Antibody variants against the endoribonuclease YoeB

YoeB is a bacterial toxin that cleaves messenger RNA. The site examined here centred on its N-terminal strand and the following helix, and the binder was an antibody Fv.

Target sequence: MNKLWSDRAWDDYLYWQLQDKKVVKKINELVKDIERNGLSNGIGHPEPLKYRKAWSRRIDHANRLVYNIDNGNLWIISCKGHYED

Starting binder: VH: QVQLVQSGAEVKETGESLNISCKVSGNISTHSSISWVRQMPGNGLEWMGRIYLDDSITNYRPSFQGHVTISADKSTSTAYLQWRSLKASDTAMYYCARRVIIVLSDDGIDEFERIWGQGTMVTVSS VL: EIVMTQSPLTLPVTPGAPASISCRSSQSLFLPLGINNLDWYLQKPGQSPQLLIYLGSNRASGVPDRFSGSGSGTDFTLKISRVEAEDVGVYYCMQSFLYVDFGQGTRLEIK

The two are predicted to dock like this:
Amino acid sequence: MNKLWSDRAWDDYLYWQLQDKKVVKKINELVKDIERNGLSNGIGHPEPLKYRKAWSRRIDHANRLVYNIDNGNLWIISCKGHYED
Amino acid sequence: QVQLVQSGAEVKETGESLNISCKVSGNISTHSSISWVRQMPGNGLEWMGRIYLDDSITNYRPSFQGHVTISADKSTSTAYLQWRSLKASDTAMYYCARRVIIVLSDDGIDEFERIWGQGTMVTVSS
Amino acid sequence: EIVMTQSPLTLPVTPGAPASISCRSSQSLFLPLGINNLDWYLQKPGQSPQLLIYLGSNRASGVPDRFSGSGSGTDFTLKISRVEAEDVGVYYCMQSFLYVDFGQGTRLEIK
Repeated sequence: MNKLWSDRAWDDYLYWQLQDKKVVKKINELVKDIERNGLSNGIGHPEPLKYRKAWSRRIDHANRLVYNIDNGNLWIISCKGHYED
Repeated sequence: QVQLVQSGAEVKETGESLNISCKVSGNISTHSSISWVRQMPGNGLEWMGRIYLDDSITNYRPSFQGHVTISADKSTSTAYLQWRSLKASDTAMYYCARRVIIVLSDDGIDEFERIWGQGTMVTVSS
Repeated sequence: EIVMTQSPLTLPVTPGAPASISCRSSQSLFLPLGINNLDWYLQKPGQSPQLLIYLGSNRASGVPDRFSGSGSGTDFTLKISRVEAEDVGVYYCMQSFLYVDFGQGTRLEIK
């Protein structure tokens, strides 16, 4: 499945490359798990977002991976900060 | 094919306001950002700032913050660069640019591309 | 801000000869997995900039294989194995950690 990073997600990923390599490793782990287990099942407590056609998984206390699958492509929408309804 | 189409050339006087636009055409996601880049006559490229189209958050180079405003209209996929009061030193070519990323591997980014508008020449006379 | 320094600033080249452009950053651009956050652009006369090389060494779609990028950390090189007339223009290196910084440009000329 193709993985597409939004510009926000790419900039978030670059931020973590400079700031905390453990966060990068967690993001990579979550992305691989989404590819294996799909949108709604797997590690990181997958949850649908209330007002957005997207899902979240937990990176850590403060950070979420926001993603969606659209036409067989995995979109990585953001990976820094916390989206709430 | 994604294209960035900018508004036409402007001839202005110091103190006037200006709003130039960058429309993203084609079949495109709101998951992108639009950057603005200035090129003063005979000079290199200067990144001014960006706006993320999905949440309208902006990120400015500090030297441009407060001098210009970057905004967007998601319904028309259009970004704007705005001045309240032009200076003669604002005479330049202004480009908008968008990053397009295609990732085909499990371990990282395989391909990305940045697409540029045709440029908008702004001339400011005293 | 990361200062990006290019050399030479003007590069006259005989058609068919190789060309080499250097870019140095004031901070390391190294990323894990052996990639570097360094891109190369060409601005042909009268045109918008176009991407040539991304993330240190990857050619953008449609870019001829005579263009190659190399280097790591703070020192990077763009090479053109055989310069053609259509390669005339200004070459920029660029980094995009937090802000975006361009080198001052290298003007490639046919002599």

Every structure and outcome below was computed, and none was measured. H: and L: mark the binder's heavy and light chains, each numbered sequentially, while unprefixed residues belong to YoeB. Each mutant was compared with the parent sequence, meaning the best design up to that point.

The first mutant was H:p.Arg99Val + L:p.Leu55Val. H:Arg99 formed salt bridges with Asp7 and Asp11 and lay against Trp10, which L:Leu55 grazed. Predicted affinity turned out lower. Neither valine held a steady contact, and new packing by neighbours on Trp10 and Tyr13 apparently did not compensate in this setting.

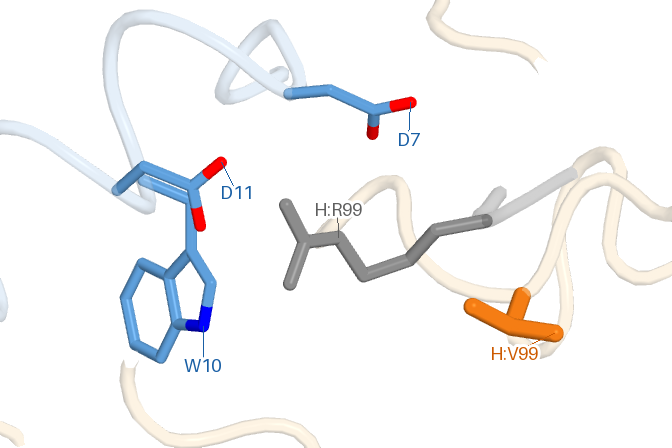
H:p.Arg99Val beside Asp7, Trp10 and Asp11, with the old side chain gray, the new one orange and target residues blue. Here and below, any dashes link polar atoms that lie close in one sampled model; the text goes by what most predictions agree on, which may be fewer bonds.

H:p.Ser33Arg + H:p.Asp55Glu + L:p.Leu55Pro + L:p.Phe97His changed a hydrogen-bond partner of Asp7, a salt-bridge partner of Arg8, and residues near Trp10 and Leu18, respectively. Binding was expected to decrease sharply. The complex could not be modelled reliably. Arginine may have been too large for the serine's place, but no mutation was isolated.

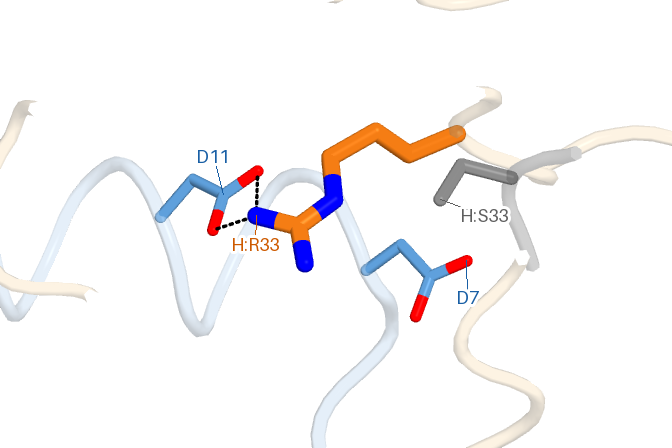
H:p.Ser33Arg with Asp7 and Asp11.

In H:p.Tyr52Gln + H:p.Asp54Tyr, the original tyrosine covered Asp7, Arg8 and Asp11 and hydrogen-bonded to Asp11, while the aspartate skimmed Arg52 and Ile77. The modelled association was disfavored. H:Gln52 retained only Arg8, H:Tyr54 settled against Arg52, Ala54 and Ile77, and the binder shifted. Losing the H:Ser33 backbone bond to Asp7 may have added to the cost.

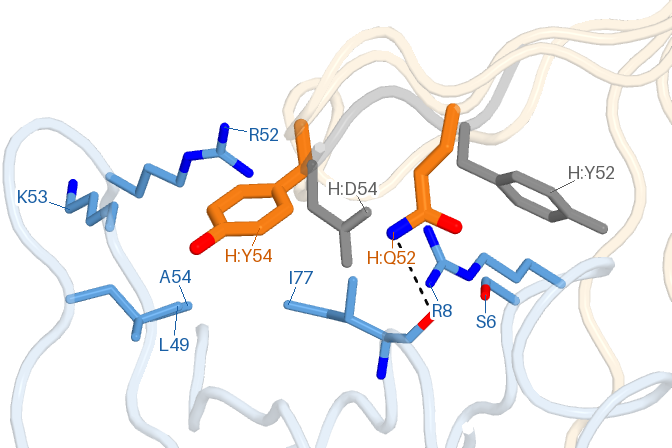
H:p.Tyr52Gln + H:p.Asp54Tyr near Arg8, Arg52, Ala54 and Ile77, with the parent laid onto the mutant's pose.

H:p.Ser32Pro + H:p.Val103Lys replaced a serine at the edge of Asp7 and a valine that paired backbones with Lys3 and rested on Trp5. The mutant was predicted to bind more loosely. The proline stayed peripheral, while H:Lys103 lay against Asn2 and Leu4. The lost backbone pairing was a plausible cause.

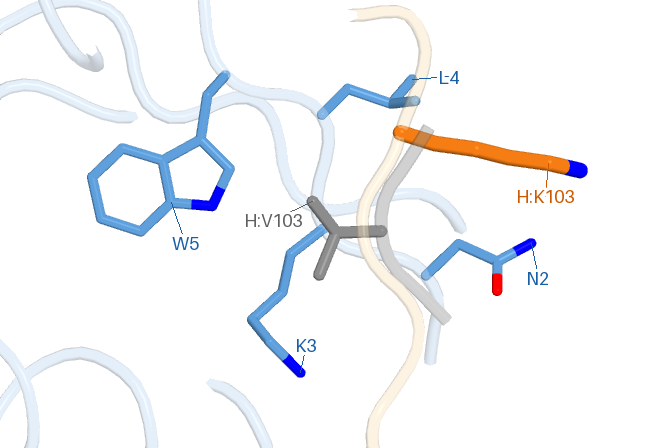
H:p.Val103Lys along Asn2, Lys3, Leu4 and Trp5.

H:p.Tyr52Asp + L:p.Phe97Leu altered the tyrosine bonded to Asp11 and the phenylalanine on Leu18. The computed verdict was a loss. H:Asp52 made a salt bridge with Arg8, and L:Leu97 reached both Leu14 and Leu18. These probably could not offset the lost hydrogen bonds from H:Tyr52 to Asp11 and from the H:Ser33 backbone to Asp7.

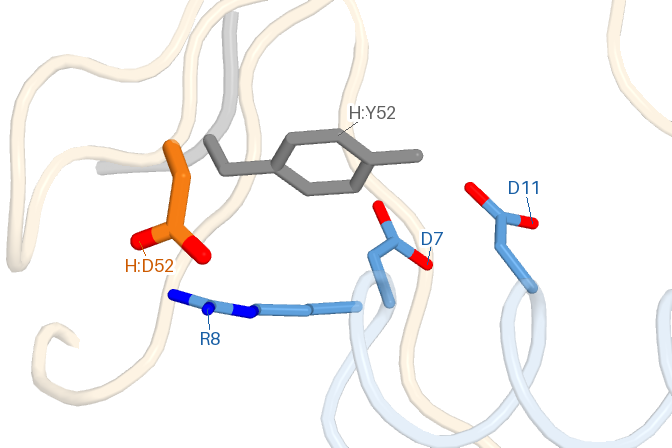
H:p.Tyr52Asp with Asp7, Arg8 and Asp11.

H:p.Tyr52His + H:p.Ile101Leu + L:p.Phe97Glu + L:p.Leu98Tyr changed the same tyrosine, along with residues on Trp10, on Leu18 and near Tyr15. Predicted affinity came out lower. Histidine kept the Asp11 bond but left Asp7, H:Leu101 added a backbone bond to Asp7, and L:Tyr98 met Tyr15. L:Glu97 scarcely reached Leu14 and Leu18, a greasy patch that likely suited a charge poorly.

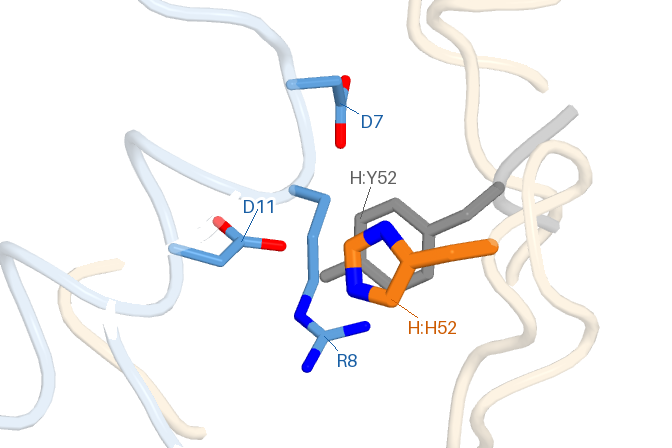
H:p.Tyr52His with Asp7, Arg8 and Asp11.

H:p.Tyr52Phe + H:p.Ile101Met removed the hydroxyl facing Asp11 and exchanged the isoleucine on Trp10. Binding was expected to decrease. H:Phe52 still lay on Arg8 and Asp11, without the hydrogen bond, and H:Met101 moved to Leu4 and Trp75. Either change could have been responsible.

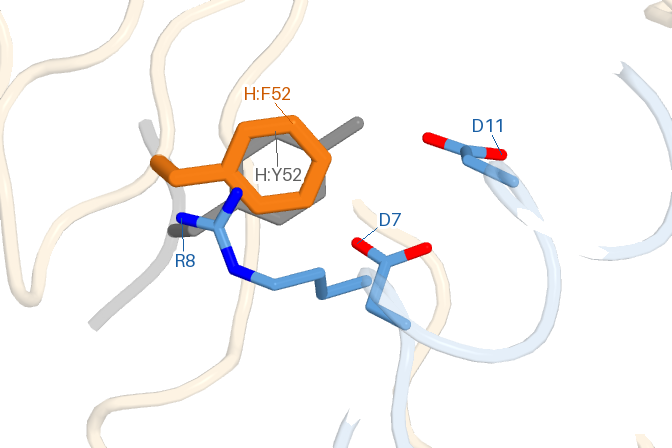
H:p.Tyr52Phe with Asp7, Arg8 and Asp11.

In H:p.Val100Pro + H:p.Val103Ile + H:p.Leu104Ile + L:p.Phe30Leu, H:Val103 had paired with Lys3 and H:Leu104 had touched Asn2, while the other two lacked stable contacts. The modelled association was favored, and this became the parent sequence. H:Ile103 lay on Asn2 and Leu4, H:Ile104 took over the Lys3 backbone pairing and covered Trp5, and the L:Leu30 backbone bonded to Gln17. The heavy-chain loop seemed to have slipped by one residue along the target strand. Isoleucine favors extended backbones, and H:Pro100, just brushing Asp7, may have stiffened the loop.

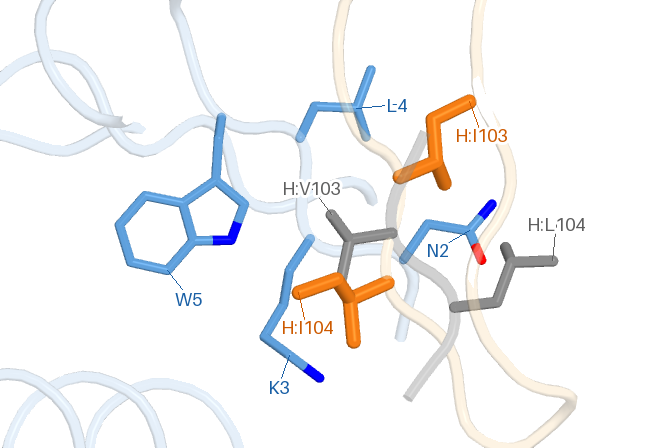
H:p.Leu104Ile + H:p.Val103Ile along Asn2, Lys3, Leu4 and Trp5.

H:p.Arg99Lys + H:p.Ile102Met + H:p.Ile104Met + L:p.Leu31Asn changed the arginine bridging to Asp11, isoleucines paired with the Trp5 and Lys3 backbones, and a leucine on Trp10, Leu14 and Gln17. The mutant was predicted to bind more loosely. The heavy-chain contacts survived, but L:Asn31 kept only Leu14, which L:Asn37 no longer touched. Flexible methionines may have supported the strand less well, though the contacts did not settle the cause.

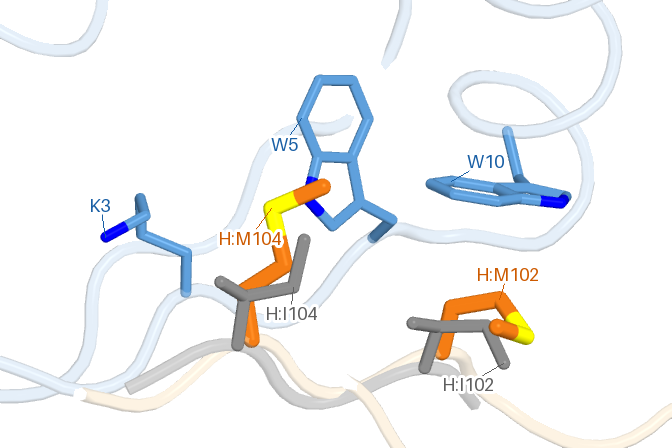
H:p.Ile104Met + H:p.Ile102Met with Lys3, Trp5 and Trp10.

H:p.Arg50Lys + H:p.Ile104Glu + H:p.Ser105Asn + L:p.Ser96Ala replaced another salt-bridge partner of Asp11, the isoleucine on Lys3 and Trp5, and two marginal serines. The computed verdict was neutral, so the parent stayed. Lysine preserved the bridge, and H:Glu104 kept the backbone pairing while hydrogen-bonding to Trp5. The main interactions were conserved, which probably explained the tolerance.

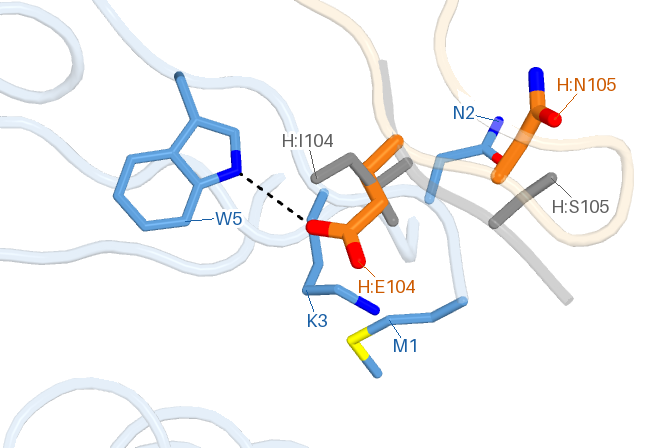
H:p.Ile104Glu + H:p.Ser105Asn with Met1, Asn2, Lys3 and Trp5.

H:p.Tyr52Ala + L:p.Leu31Ser + L:p.Asn37Tyr + L:p.Phe97Gly changed the tyrosine on Asp7, Arg8 and Asp11 and three residues around Leu14. Predicted affinity turned out far lower. L:Tyr37 spread over Trp10, Leu14 and Gln17, but the three shortened residues lost nearly all contact, and H:His31 let go of Ser6, Asp7 and Trp75. Thinning both chains' contacts at once was probably too costly.

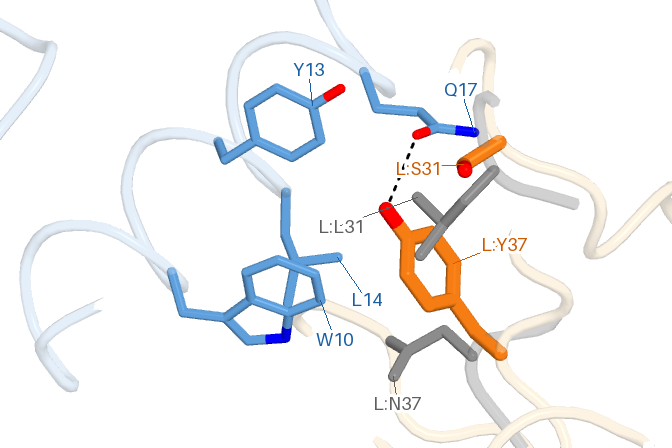
L:p.Asn37Tyr + L:p.Leu31Ser with Trp10, Tyr13, Leu14 and Gln17.

H:p.Arg99Val + L:p.Leu31Gly removed the arginine's bridge to Asp11 and the leucine on Trp10, Leu14 and Gln17. Binding was expected to increase, and the mutant became the parent sequence. H:Val99 rested on Asp7. Glycine made little contact, but L:Pro32 reached Val24, L:Leu33 reached Tyr13 and L:Ile35 reached Trp10, suggesting that the loop had room to settle. The same valine had featured in the first mutant's loss, so its effect may have depended on the reshaped heavy-chain loop, or glycine may have carried the gain.

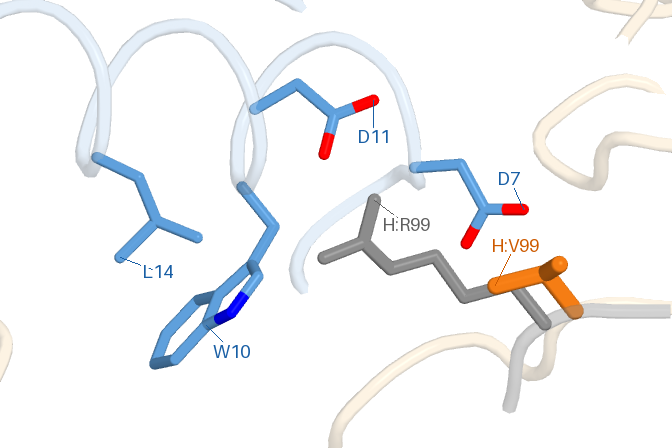
H:p.Arg99Val with Asp7, Trp10, Asp11 and Leu14.

H:p.Ile104Arg + L:p.Gly31Lys replaced the isoleucine on Lys3, Trp5 and Trp10 and the glycine near Leu14 and Gln17. The modelled association was strongly disfavored. No dependable binding arrangement emerged. Arginine may have been repelled by Lys3, where glutamate had been tolerated, and lysine may have crowded the light-chain loop.

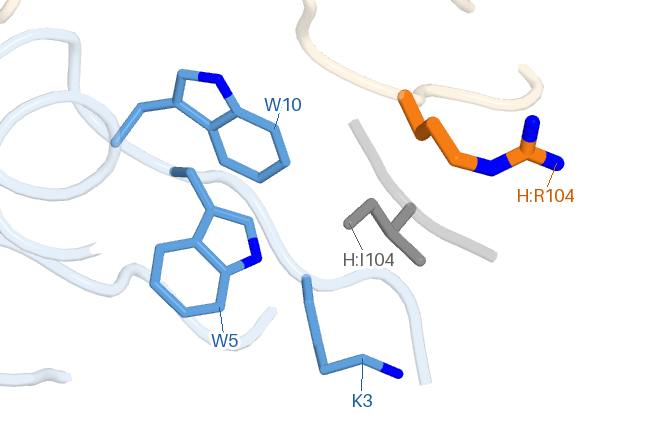
H:p.Ile104Arg near Lys3, Trp5 and Trp10, with the mutant laid onto the parent's pose.

H:p.Tyr52Val + H:p.Ile57Leu + H:p.Ser105Val + L:p.Leu30Ile altered the tyrosine bonded to Asp11 and residues on the fringes of Arg8, Asn2 and Gln17. The mutant was predicted to bind much more loosely. Its placement was too uncertain to assign contacts. The tyrosine, the only substantial contact changed, was the likeliest cause.

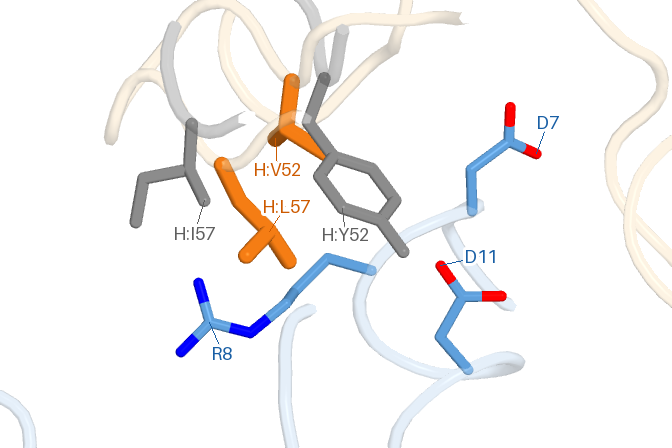
H:p.Tyr52Val + H:p.Ile57Leu with Asp7, Arg8 and Asp11.

H:p.Arg50Tyr + L:p.Phe97Ile exchanged the arginine bridging to Asp11 and the phenylalanine on Leu14, Gln17 and Leu18. The computed verdict was a gain, making this the parent sequence. H:Tyr50 hydrogen-bonded to Asp11, L:Ile97 kept both leucines, and H:Asp54 gained a salt bridge with Arg8, although some contacts around Asp7 and Asp11 were lost. Asp11 seemingly accepted a neutral donor, and the new bridge or the aliphatic fit may have supplied the benefit.

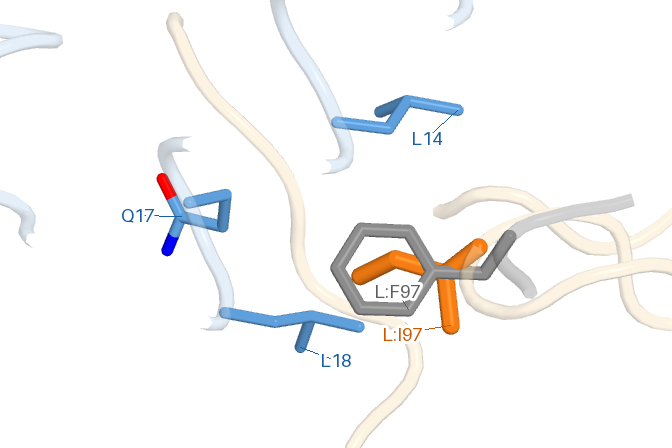
L:p.Phe97Ile with Leu14, Gln17 and Leu18.

L:p.Leu33Gln + L:p.Leu98Ile changed leucines resting on Tyr13 and Leu18. Predicted affinity was about unchanged, and the parent was retained. Glutamine hydrogen-bonded to Tyr13 and isoleucine stayed on Leu18, apparently an even exchange.

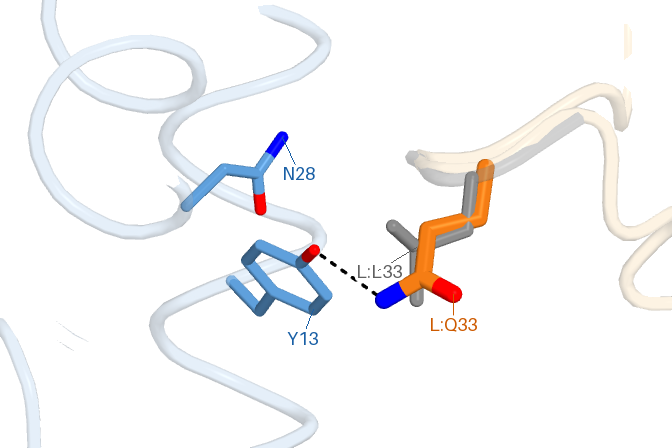
L:p.Leu33Gln with Tyr13 and Asn28.

H:p.Ile103Thr + L:p.Gly31Arg replaced the isoleucine on Asn2 and Leu4 and the glycine near Gln17. Binding was expected to decrease greatly. No credible complex was obtained. As with lysine, a long cation at L:31 may have disrupted the loop, although threonine also offered Leu4 less hydrophobic surface.

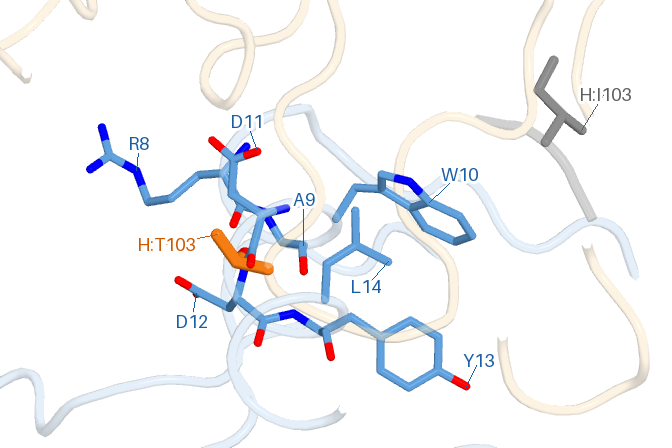
H:p.Ile103Thr and the target stretch from Arg8 to Leu14, with the mutant laid onto the parent's pose.

The best design carried H:p.Arg50Tyr + H:p.Arg99Val + H:p.Val100Pro + H:p.Val103Ile + H:p.Leu104Ile + L:p.Phe30Leu + L:p.Leu31Gly + L:p.Phe97Ile. It was predicted to bind far better than the starting Fv, with a confidently modelled interface.

Final binder: VH: QVQLVQSGAEVKETGESLNISCKVSGNISTHSSISWVRQMPGNGLEWMGYIYLDDSITNYRPSFQGHVTISADKSTSTAYLQWRSLKASDTAMYYCARVPIIIISDDGIDEFERIWGQGTMVTVSS VL: EIVMTQSPLTLPVTPGAPASISCRSSQSLLGPLGINNLDWYLQKPGQSPQLLIYLGSNRASGVPDRFSGSGSGTDFTLKISRVEAEDVGVYYCMQSILYVDFGQGTRLEIK

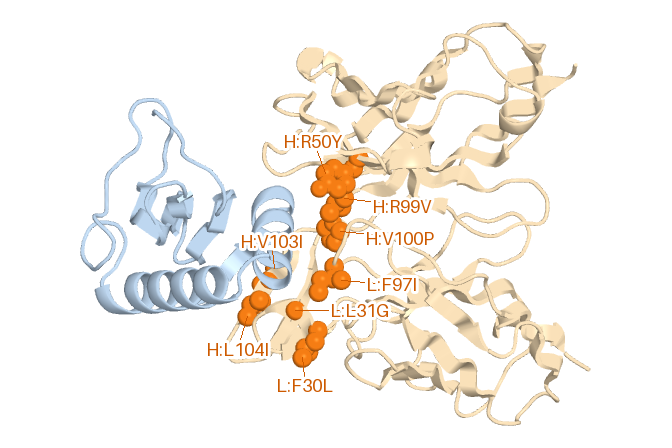
The final complex, with YoeB pale blue, the binder pale orange and side chains differing from the start as orange spheres.

Because the mutations came in groups, the preferences at single positions remained inferences. Along the target strand, the predictions favored backbone pairing of H:102 with Trp5 and H:104 with Lys3, supported by isoleucines from H:101 to H:104. At Asp7 and Asp11 they favored neutral hydrogen-bond donors, namely H:Ser33, H:Tyr50 and H:Tyr52, and at Arg8 they favored the acids H:Asp54 and H:Asp55. Further along the helix, they favored aliphatic residues at L:97 and L:98 against Leu14 and Leu18, and glycine at L:31, with L:Pro32 and L:Leu33 against Tyr13.

The predictions argued against replacing H:Tyr52, since every mutant lacking it fared worse. They also disfavored mutants with long positive side chains at H:33, H:103, H:104 or L:31, and those with histidine, glutamate or glycine at L:97.